Fitting a nanobody to a TetR family regulator

How does a protein get a grip on a surface made of greasy helices with charged residues scattered among them? Nonpolar side chains pay off when they are buried snugly, while a charge taken out of water needs a partner. Our target, a TetR family transcriptional regulator C-terminal domain-containing protein from Bacillales, poses both demands at once.

The target sequence is: MLSSQKTSLFRKRMLQILTSTIQKKLDMQGINQGMDKELITQYTASAFVGIVEWWILNNMLHSPQLMAEQAWKLFERNNICC

The starting nanobody is: QVQLVESGGGSAQPGGSLRLSCAVSGSSFVVLYMGWFRQAPGKQRELVARIIIFPGLTNYADSVKGRFTISRDNGWNTVYLQSNSLKPEDSAVYYCNVFIYNKDDEDDYEYWGQGTQVTVSS

Computed backbone of the complex, before any changes:
């Protein structure tokens, strides 16, 4: 099902929510200065949806706590906060 | 089967606080995001707050920023909305909204709560 039409709807919905949230929180100063805001937003949102899909398809081998902690650090590296 | 339980509504005075909670129970699911929408009489339902459980990103309506805080429990199946500095315009029916992935049928589902009334006296 994750590889079916339903998987497509899941990906679309998650991307829409992540994209809108990241755009509001993305800091374009520092490491992001001079970058295209929309490109960074799409890159980041797609990466996290892909990580969630990978995690689910691999029977959630990593704990939810570890996944959340690591994913949050990735957001911090891209100056996404609050 | 997934079950959704809302609590914490009621009456408050202006400047007061209420804490709403929404718990998802059942087996074989992963919560992807949870949050609240609200609807006042004569108005359309609007987003109040949402948390993307993984990795914990939050989004707030401008009208509640700085006053409302959404948070999650360590089990990731319950979220709380701490609603401080309440105003009469916060009076509405608050609906919990949950989006999950079900591991058994490999499908996604959206659930809405029955709604809980929040009334702030004018």
């Amino acid at each position: 099902m994750l590889s079916s039409q339903k998987t497509s709807l899941f990906r679309k919905r998650m991307l829409q929510i992540l994209t809108s949230t990241i755009q509001k929180k993305l800091d374009m100063q520092g490491i992001n200065q001079g970058m295209d805001k929309e490109l960074i937003t799409q890159y980041t949102a797609s990466a996290f949806v892909g990580i969630v899909e990978w995690w689910i398809l691999n029977n959630m081998l990593h704990s939810p706590q570890l996944m959340a902690e690591q994913a949050w650090k990735l957001f911090e590296r891209n100056n996404i906060c609050c | 089967q997934v079950q959704l339980v809302e609590s914490g509504g009621g009456s408050a005075q202006p400047g007061g606080s209420l804490r709403l909670s929404c718990a998802v129970s059942g087996s074989s699911f992963v919560v992807l995001y949870m949050g609240w929408f609200r609807q006042a009489p004569g108005k359309q339902r609007e987003l109040v707050a949402r948390i993307i459980i993984f990795p914990g990103l939050t989004n707030y309506a401008d009208s509640v920023k700085g006053r409302f805080t959404i948070s999650r429990d360590n089990g990731w199946n319950t979220v709380y909305l701490q609603s401080n500095s309440l105003k009469p315009e916060d009076s509405a029916v608050y609906y919990c909204n949950v989006f999950i992935y079900n591991k058994d049928d490999e499908d996604d589902y959206e659930y809405w709560g029955q709604g809980t009334q929040v009334t702030v006296s004018s």

All structures and effects here come from a model, so they are plausible predictions that no experiment has checked. Numbering runs sequentially along each chain, without antibody conventions. Every mutation is in the binder, and each variant is compared with the parent sequence, the best design up to that point.

We begin with E110W, in the binder loop CDR3, where the glutamate forms a salt bridge with target R13. The mutation is predicted to weaken binding. The model cannot place this variant with confidence, but a plausible cost is that tryptophan leaves the arginine without its countercharge.

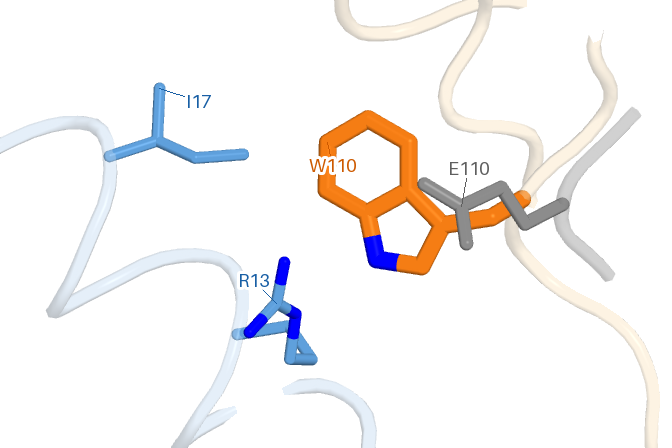
E110W beside target R13 and I17, with the old side chain in gray, the new one in orange and target residues in blue. The close-ups each come from a single predicted structure, whose polar contacts are dashed; only those that persist from model to model count as bonds in the text.

D108A changes a nearby aspartate that only grazes target K6, L9 and F10. This is predicted to be advantageous, and it becomes the parent sequence. The alanine rests on target F10, probably a better neighbor for a methyl group than for a carboxylate. Binder Y33 gains a hydrogen bond to target R13 and binder F99 reaches target L9, although binder D107 loses its salt bridge to target K6.

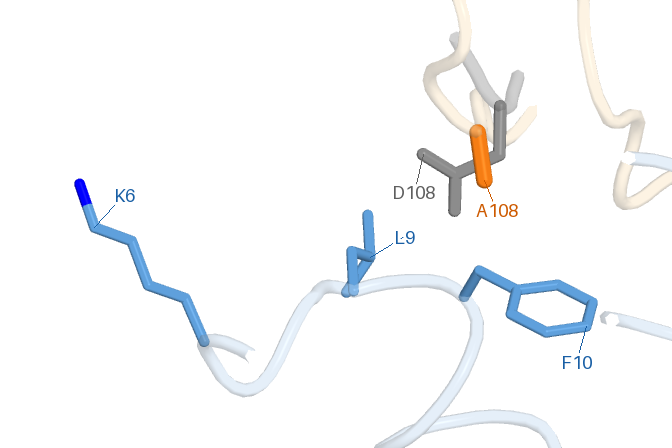
D108A with target K6, L9 and F10.

In I52K+Y101L, the CDR2 isoleucine starts against target I17 and L18, and the CDR3 tyrosine against target I56. The pair is predicted to be severely damaging, and no reliable complex emerges. Burying a lysine among aliphatic groups is likely to be costly, though losing the tyrosine ring could matter too.

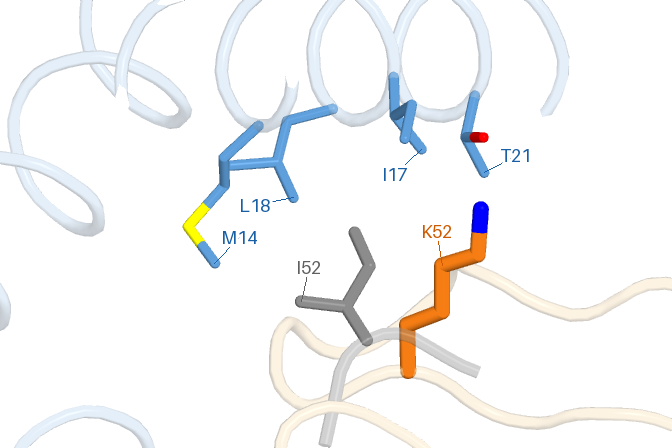
I52K with target M14, I17, L18 and T21.

V30P+I53M alters a CDR1 valine that brushes target W55 and M60, and a CDR2 isoleucine with no lasting target contact. The result is computed to be favorable, so both mutations are carried forward. Proline lies against target I56 and M60 and may stiffen its loop, while the methionine finds no steady partner. Binder D107 now settles against target S8 and L9 and hydrogen-bonds to the backbone there. We cannot divide the credit between the mutations.

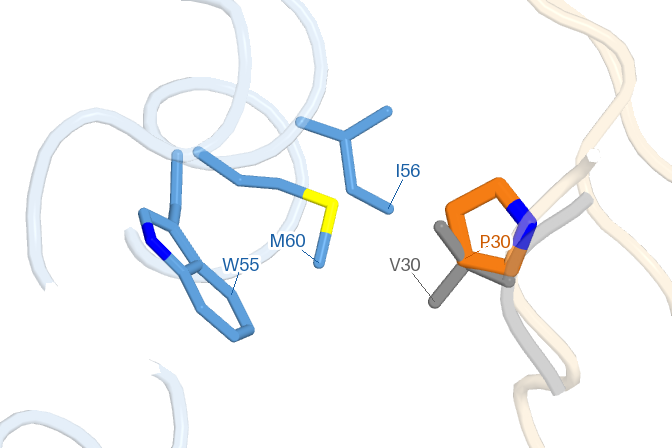
V30P with target W55, I56 and M60.

P30T+I52T+G56Y replaces that proline, the isoleucine on target I17 and L18, and a CDR2 glycine that skims target W72. Together they are predicted to weaken binding. Binder T30 keeps the proline's partners, but T52 and Y56 hardly meet the target, and CDR2 loses its hydrogen bonds to target K24 and K25. A loosened CDR2 is a reasonable explanation.

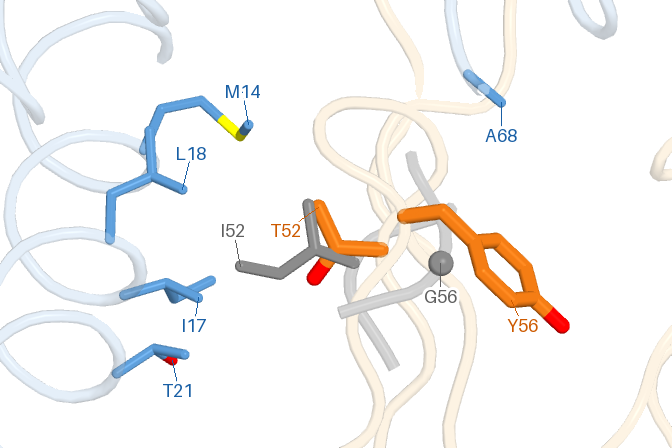
I52T and G56Y with target M14, I17, L18, T21 and A68.

Now take T58K, at a CDR2 residue whose backbone hydrogen-bonds to target K25. It is predicted to be tolerated, with no real gain, and the parent sequence stays. The bond survives, as one might expect when the main chain makes it, although binder N59 loses its bond to target K24.

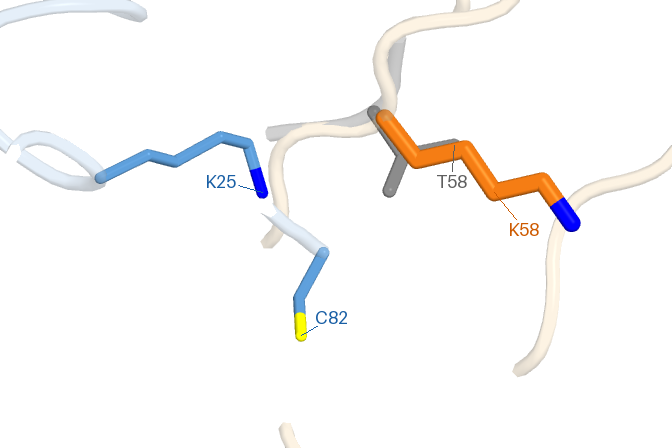
T58K with target K25 and C82.

K103M changes a CDR3 lysine lying against target I56. This too is computed to be neutral and is not kept. Methionine makes the same contact, which suggests that the lysine's hydrocarbon stem does the work there.

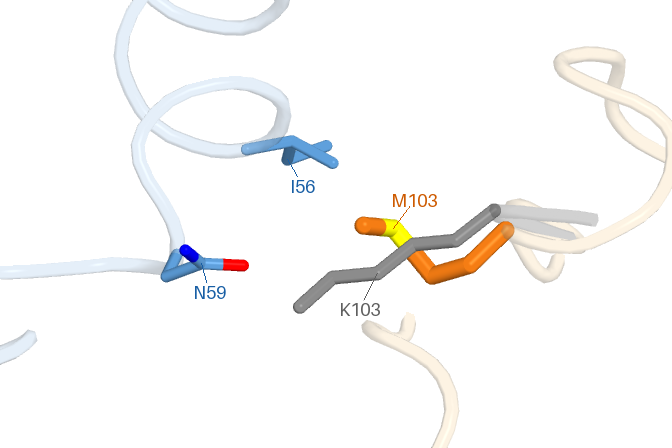
K103M with target I56 and N59.

D107F replaces the aspartate that sits against target S8 and L9 and hydrogen-bonds to the backbone of L9 and F10. Binding is predicted to weaken sharply. The nanobody shifts, the ring lands on target K6, and binder F99 loses target L9. Target L9 and F10 begin a helix, where exposed backbone NH groups welcome a carboxylate, and phenylalanine presumably cannot replace that cap.

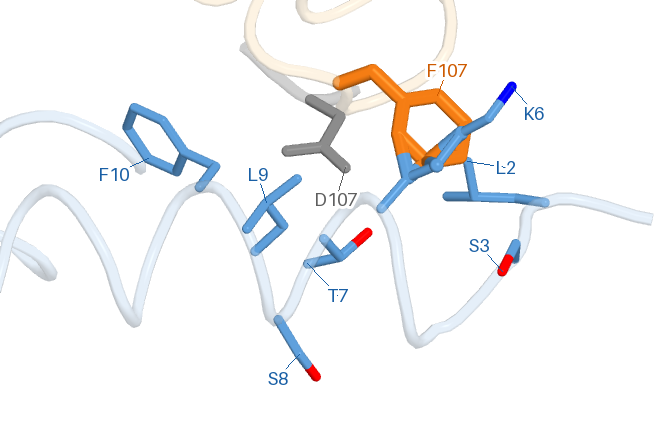
D107F with target K6, S8, L9, F10 and their neighbors.

With I52L, we swap the isoleucine on target I17 and L18 for its isomer. The change is predicted to be tolerated, without displacing the parent sequence. Leucine keeps target L18 and trades I17 for M14, so this patch seems to accept either shape of a similarly sized hydrocarbon.

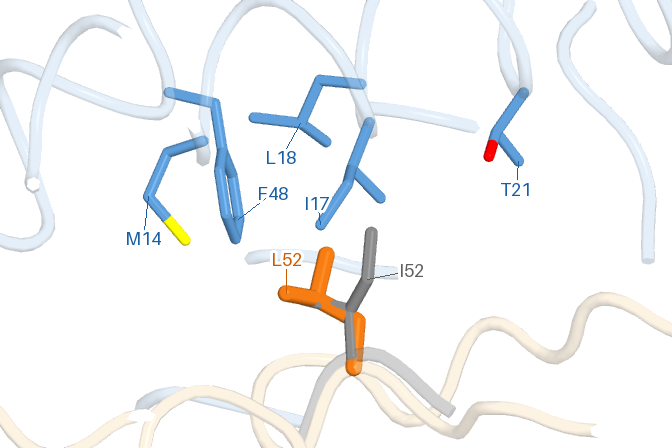
I52L with target M14, I17, L18, T21 and F48.

A108F enlarges the alanine that rests on target F10. It is computed to be unfavorable. The ring reaches target L2 and I56 as well as F10, while binder L32 loses target M14 and binder F54 loses target V52 and M67. The bulk may disturb packing elsewhere, but the contacts alone do not settle the cause.

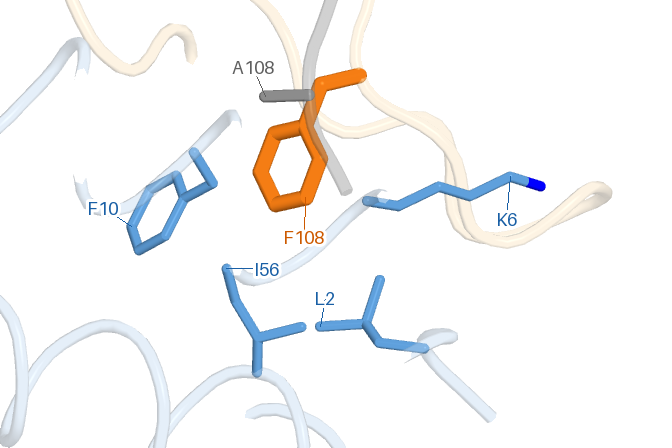
A108F with target L2, K6, F10 and I56.

T58K+K103M combines the mutations at the backbone bond to target K25 and the contact with target I56. The combination is predicted to leave binding about the same, and we set it aside. The methionine still meets target I56, while the new lysine only brushes K25. Two neutral changes do not add up to a gain here.

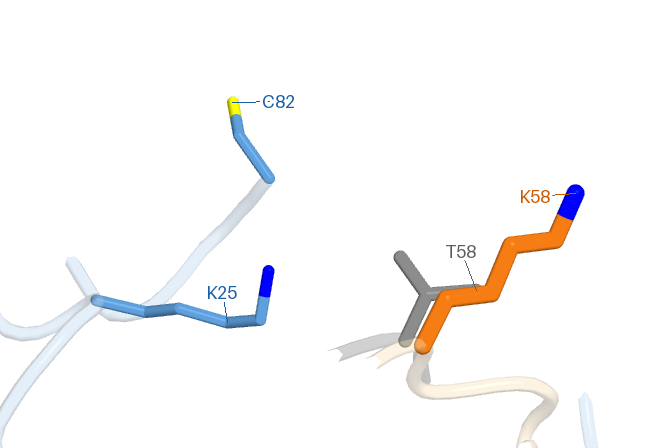
T58K with target K25 and C82.

F99I+D107R changes a CDR3 phenylalanine that spans target L9, F10, R13 and M14, along with the helix-capping aspartate. The variant is predicted to be highly damaging, and the model finds no convincing placement. Isoleucine offers less surface than the ring, and arginine brings a positive charge to the positive end of a helix. Either could be responsible.

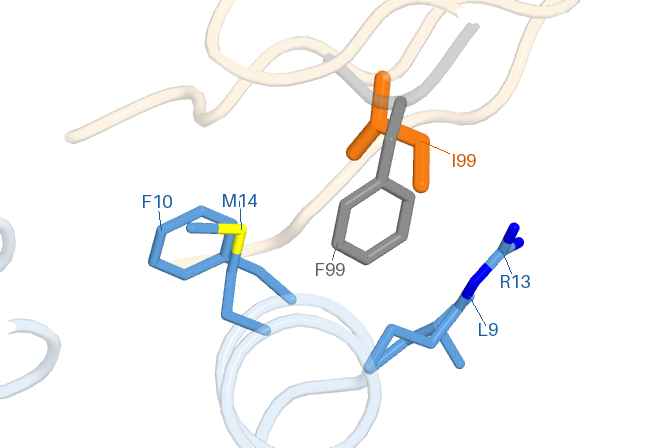
F99I with target L9, F10, R13 and M14.

In R50A+G56T, both sites are in CDR2, with the arginine against target I17 and the glycine skimming target W72. These mutations are predicted to weaken binding. Alanine still touches I17 and threonine has no steady partner, but the nanobody moves, separating binder F54 from target F48 and binder L57 from target K25. Perhaps the loop needs glycine's flexibility, though position 56 is never changed alone.

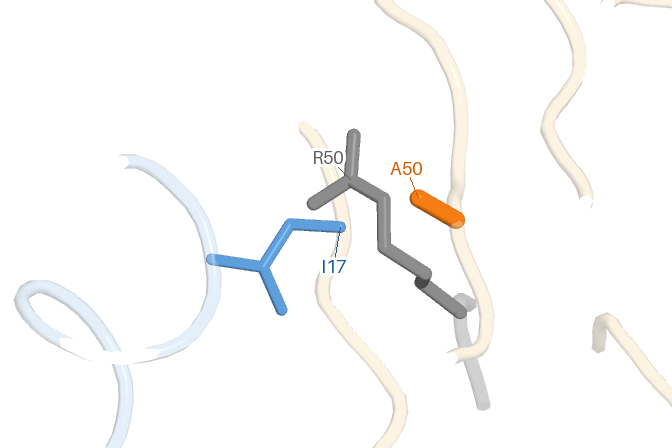
R50A with target I17.

L32R acts on a CDR1 leucine nestled against target F10 and M14. It is computed to be strongly unfavorable, and no dependable complex is obtained. The likely trouble is a large charged group entering a nonpolar patch, where it would give up water for little in return.

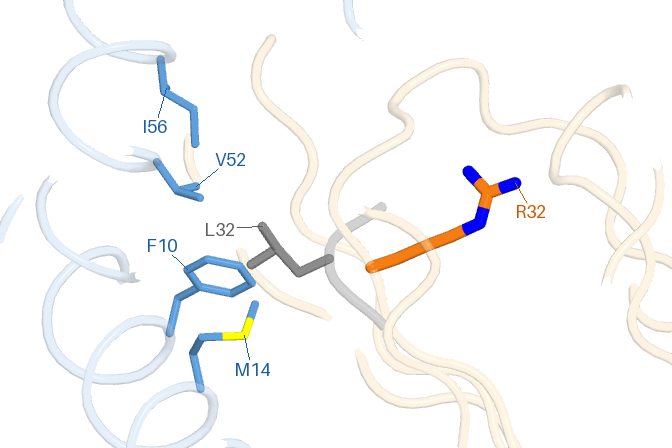
L32R with target F10, M14, V52 and I56.

G56W+L57T+F99Q changes the glycine near target W72, a leucine touching target T21, K25, W72 and F75, and the phenylalanine over target L9, F10, R13 and M14. We see a large predicted loss of binding, with the docking left uncertain. Hydrophobic contacts turn polar in both loops while a bulky ring replaces glycine, so there are several possible causes.

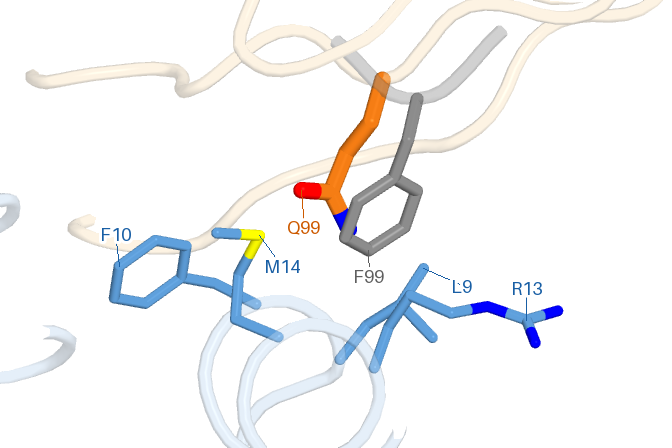
F99Q with target L9, F10, R13 and M14.

Y33I replaces a CDR1 tyrosine that lies on target M14 and I17. The mutation is predicted to be damaging. Isoleucine keeps both partners, yet binder F99 loses target F10 and M14, and the salt bridge from binder E110 to target R13 breaks. The tyrosine may therefore help position CDR3.

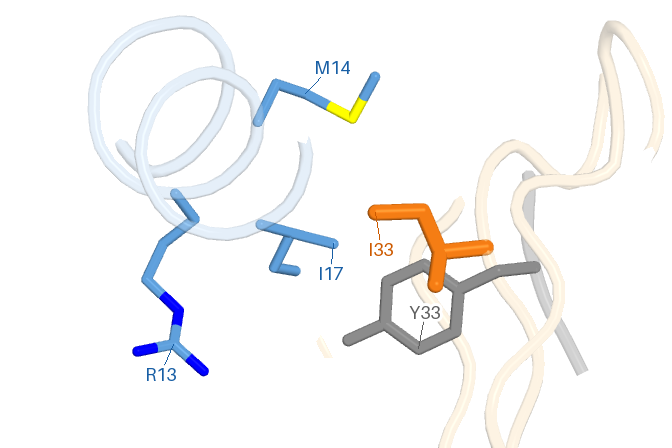
Y33I with target R13, M14 and I17.

Y33A trims the same tyrosine, on target M14 and I17, to a methyl group. This is predicted to weaken binding greatly. Alanine makes no lasting contact, and binder F99 leaves target L9, F10 and M14 for I17. Both results fit the idea that the tyrosine fills space and supports its neighbor, which isoleucine does only partly.

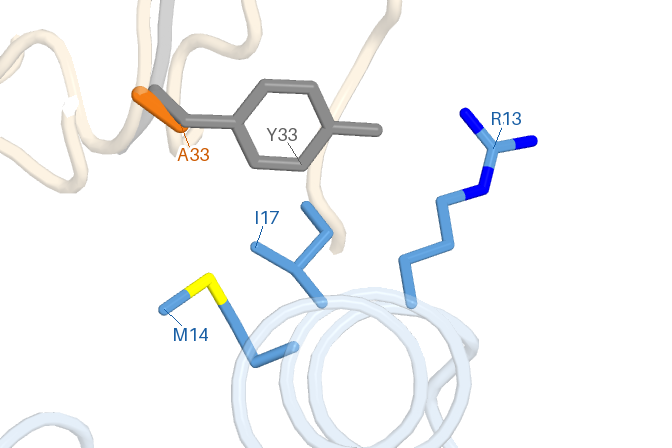
Y33A with target R13, M14 and I17.

F29I+T58K+N102D changes a CDR1 phenylalanine and a CDR3 asparagine, neither in steady contact with the target, plus the threonine whose backbone bonds to target K25. The variant is predicted to strengthen binding and becomes the parent sequence. Binder I29 meets target I56 and M60, K58 keeps the backbone bond, and D102 still has no steady partner. Binder Y101 gains target E53, while binder F54 moves from target V52 and A71 toward P64. The isoleucine's new packing is an appealing explanation, since T58K alone was neutral, but nothing isolates it.

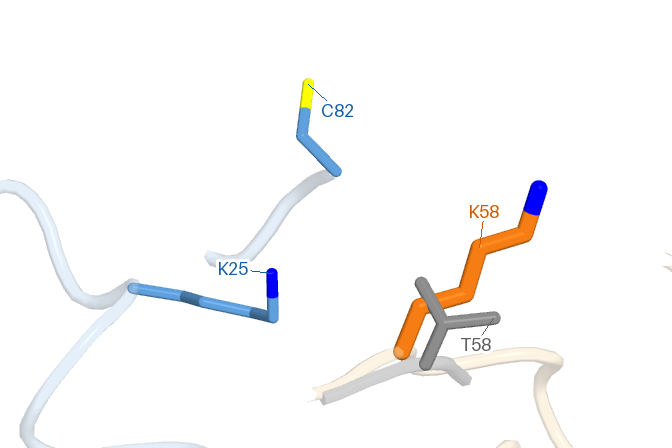
T58K with target K25 and C82.

F54P+D107E replaces a CDR2 ring set among target F48, W55, P64, M67 and A68, and lengthens the aspartate that bonds to the backbone of target L9 and F10. The pair is computed to be very unfavorable. Glutamate preserves those bonds, whereas proline touches target V52, M67 and A68 but loses F48, W55 and P64. The missing ring is the likelier cause, although we have not seen either mutation alone.

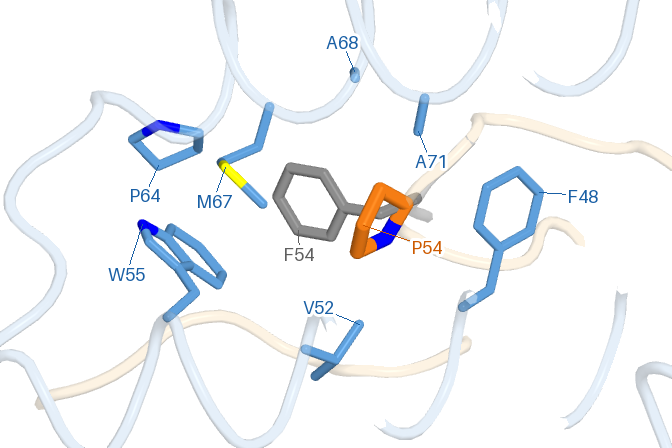
F54P with target F48, V52, W55, P64, M67, A68 and A71.

The best design overall therefore carries F29I+V30P+I53M+T58K+N102D+D108A. It is predicted to bind far better than the starting nanobody, with moderate confidence in the modelled interface.

Its sequence is: QVQLVESGGGSAQPGGSLRLSCAVSGSSIPVLYMGWFRQAPGKQRELVARIIMFPGLKNYADSVKGRFTISRDNGWNTVYLQSNSLKPEDSAVYYCNVFIYDKDDEDAYEYWGQGTQVTVSS

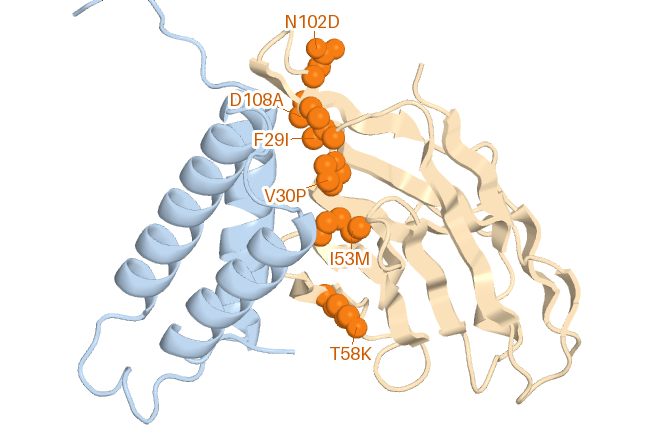
The final complex, with the target in pale blue, the binder in pale orange and side chains that differ from the start as orange spheres.

So what does this target want? The predictions favor hydrophobic coverage of its helix running from L9 to T21, supplied by binder L32, the rings of Y33 and F99, and isoleucine or leucine at 52. On the neighboring helices they favor the ring of binder F54, with P55 and L57 against target W72 and F75, and compact nonpolar residues at binder 29 and 30 near target M60. The evidence for several of these comes only from contacts or combined mutations.

They also favor well-placed acids, one at binder 107 to cap the helix at target L9 and F10, and one at 110 to pair with target R13. Binder 108 does best with a small alanine, while 58 and 103 allow some freedom. What the predictions discourage is putting charge into the greasy patches, shrinking the central aromatic residues, and trading those acids for bulky rings.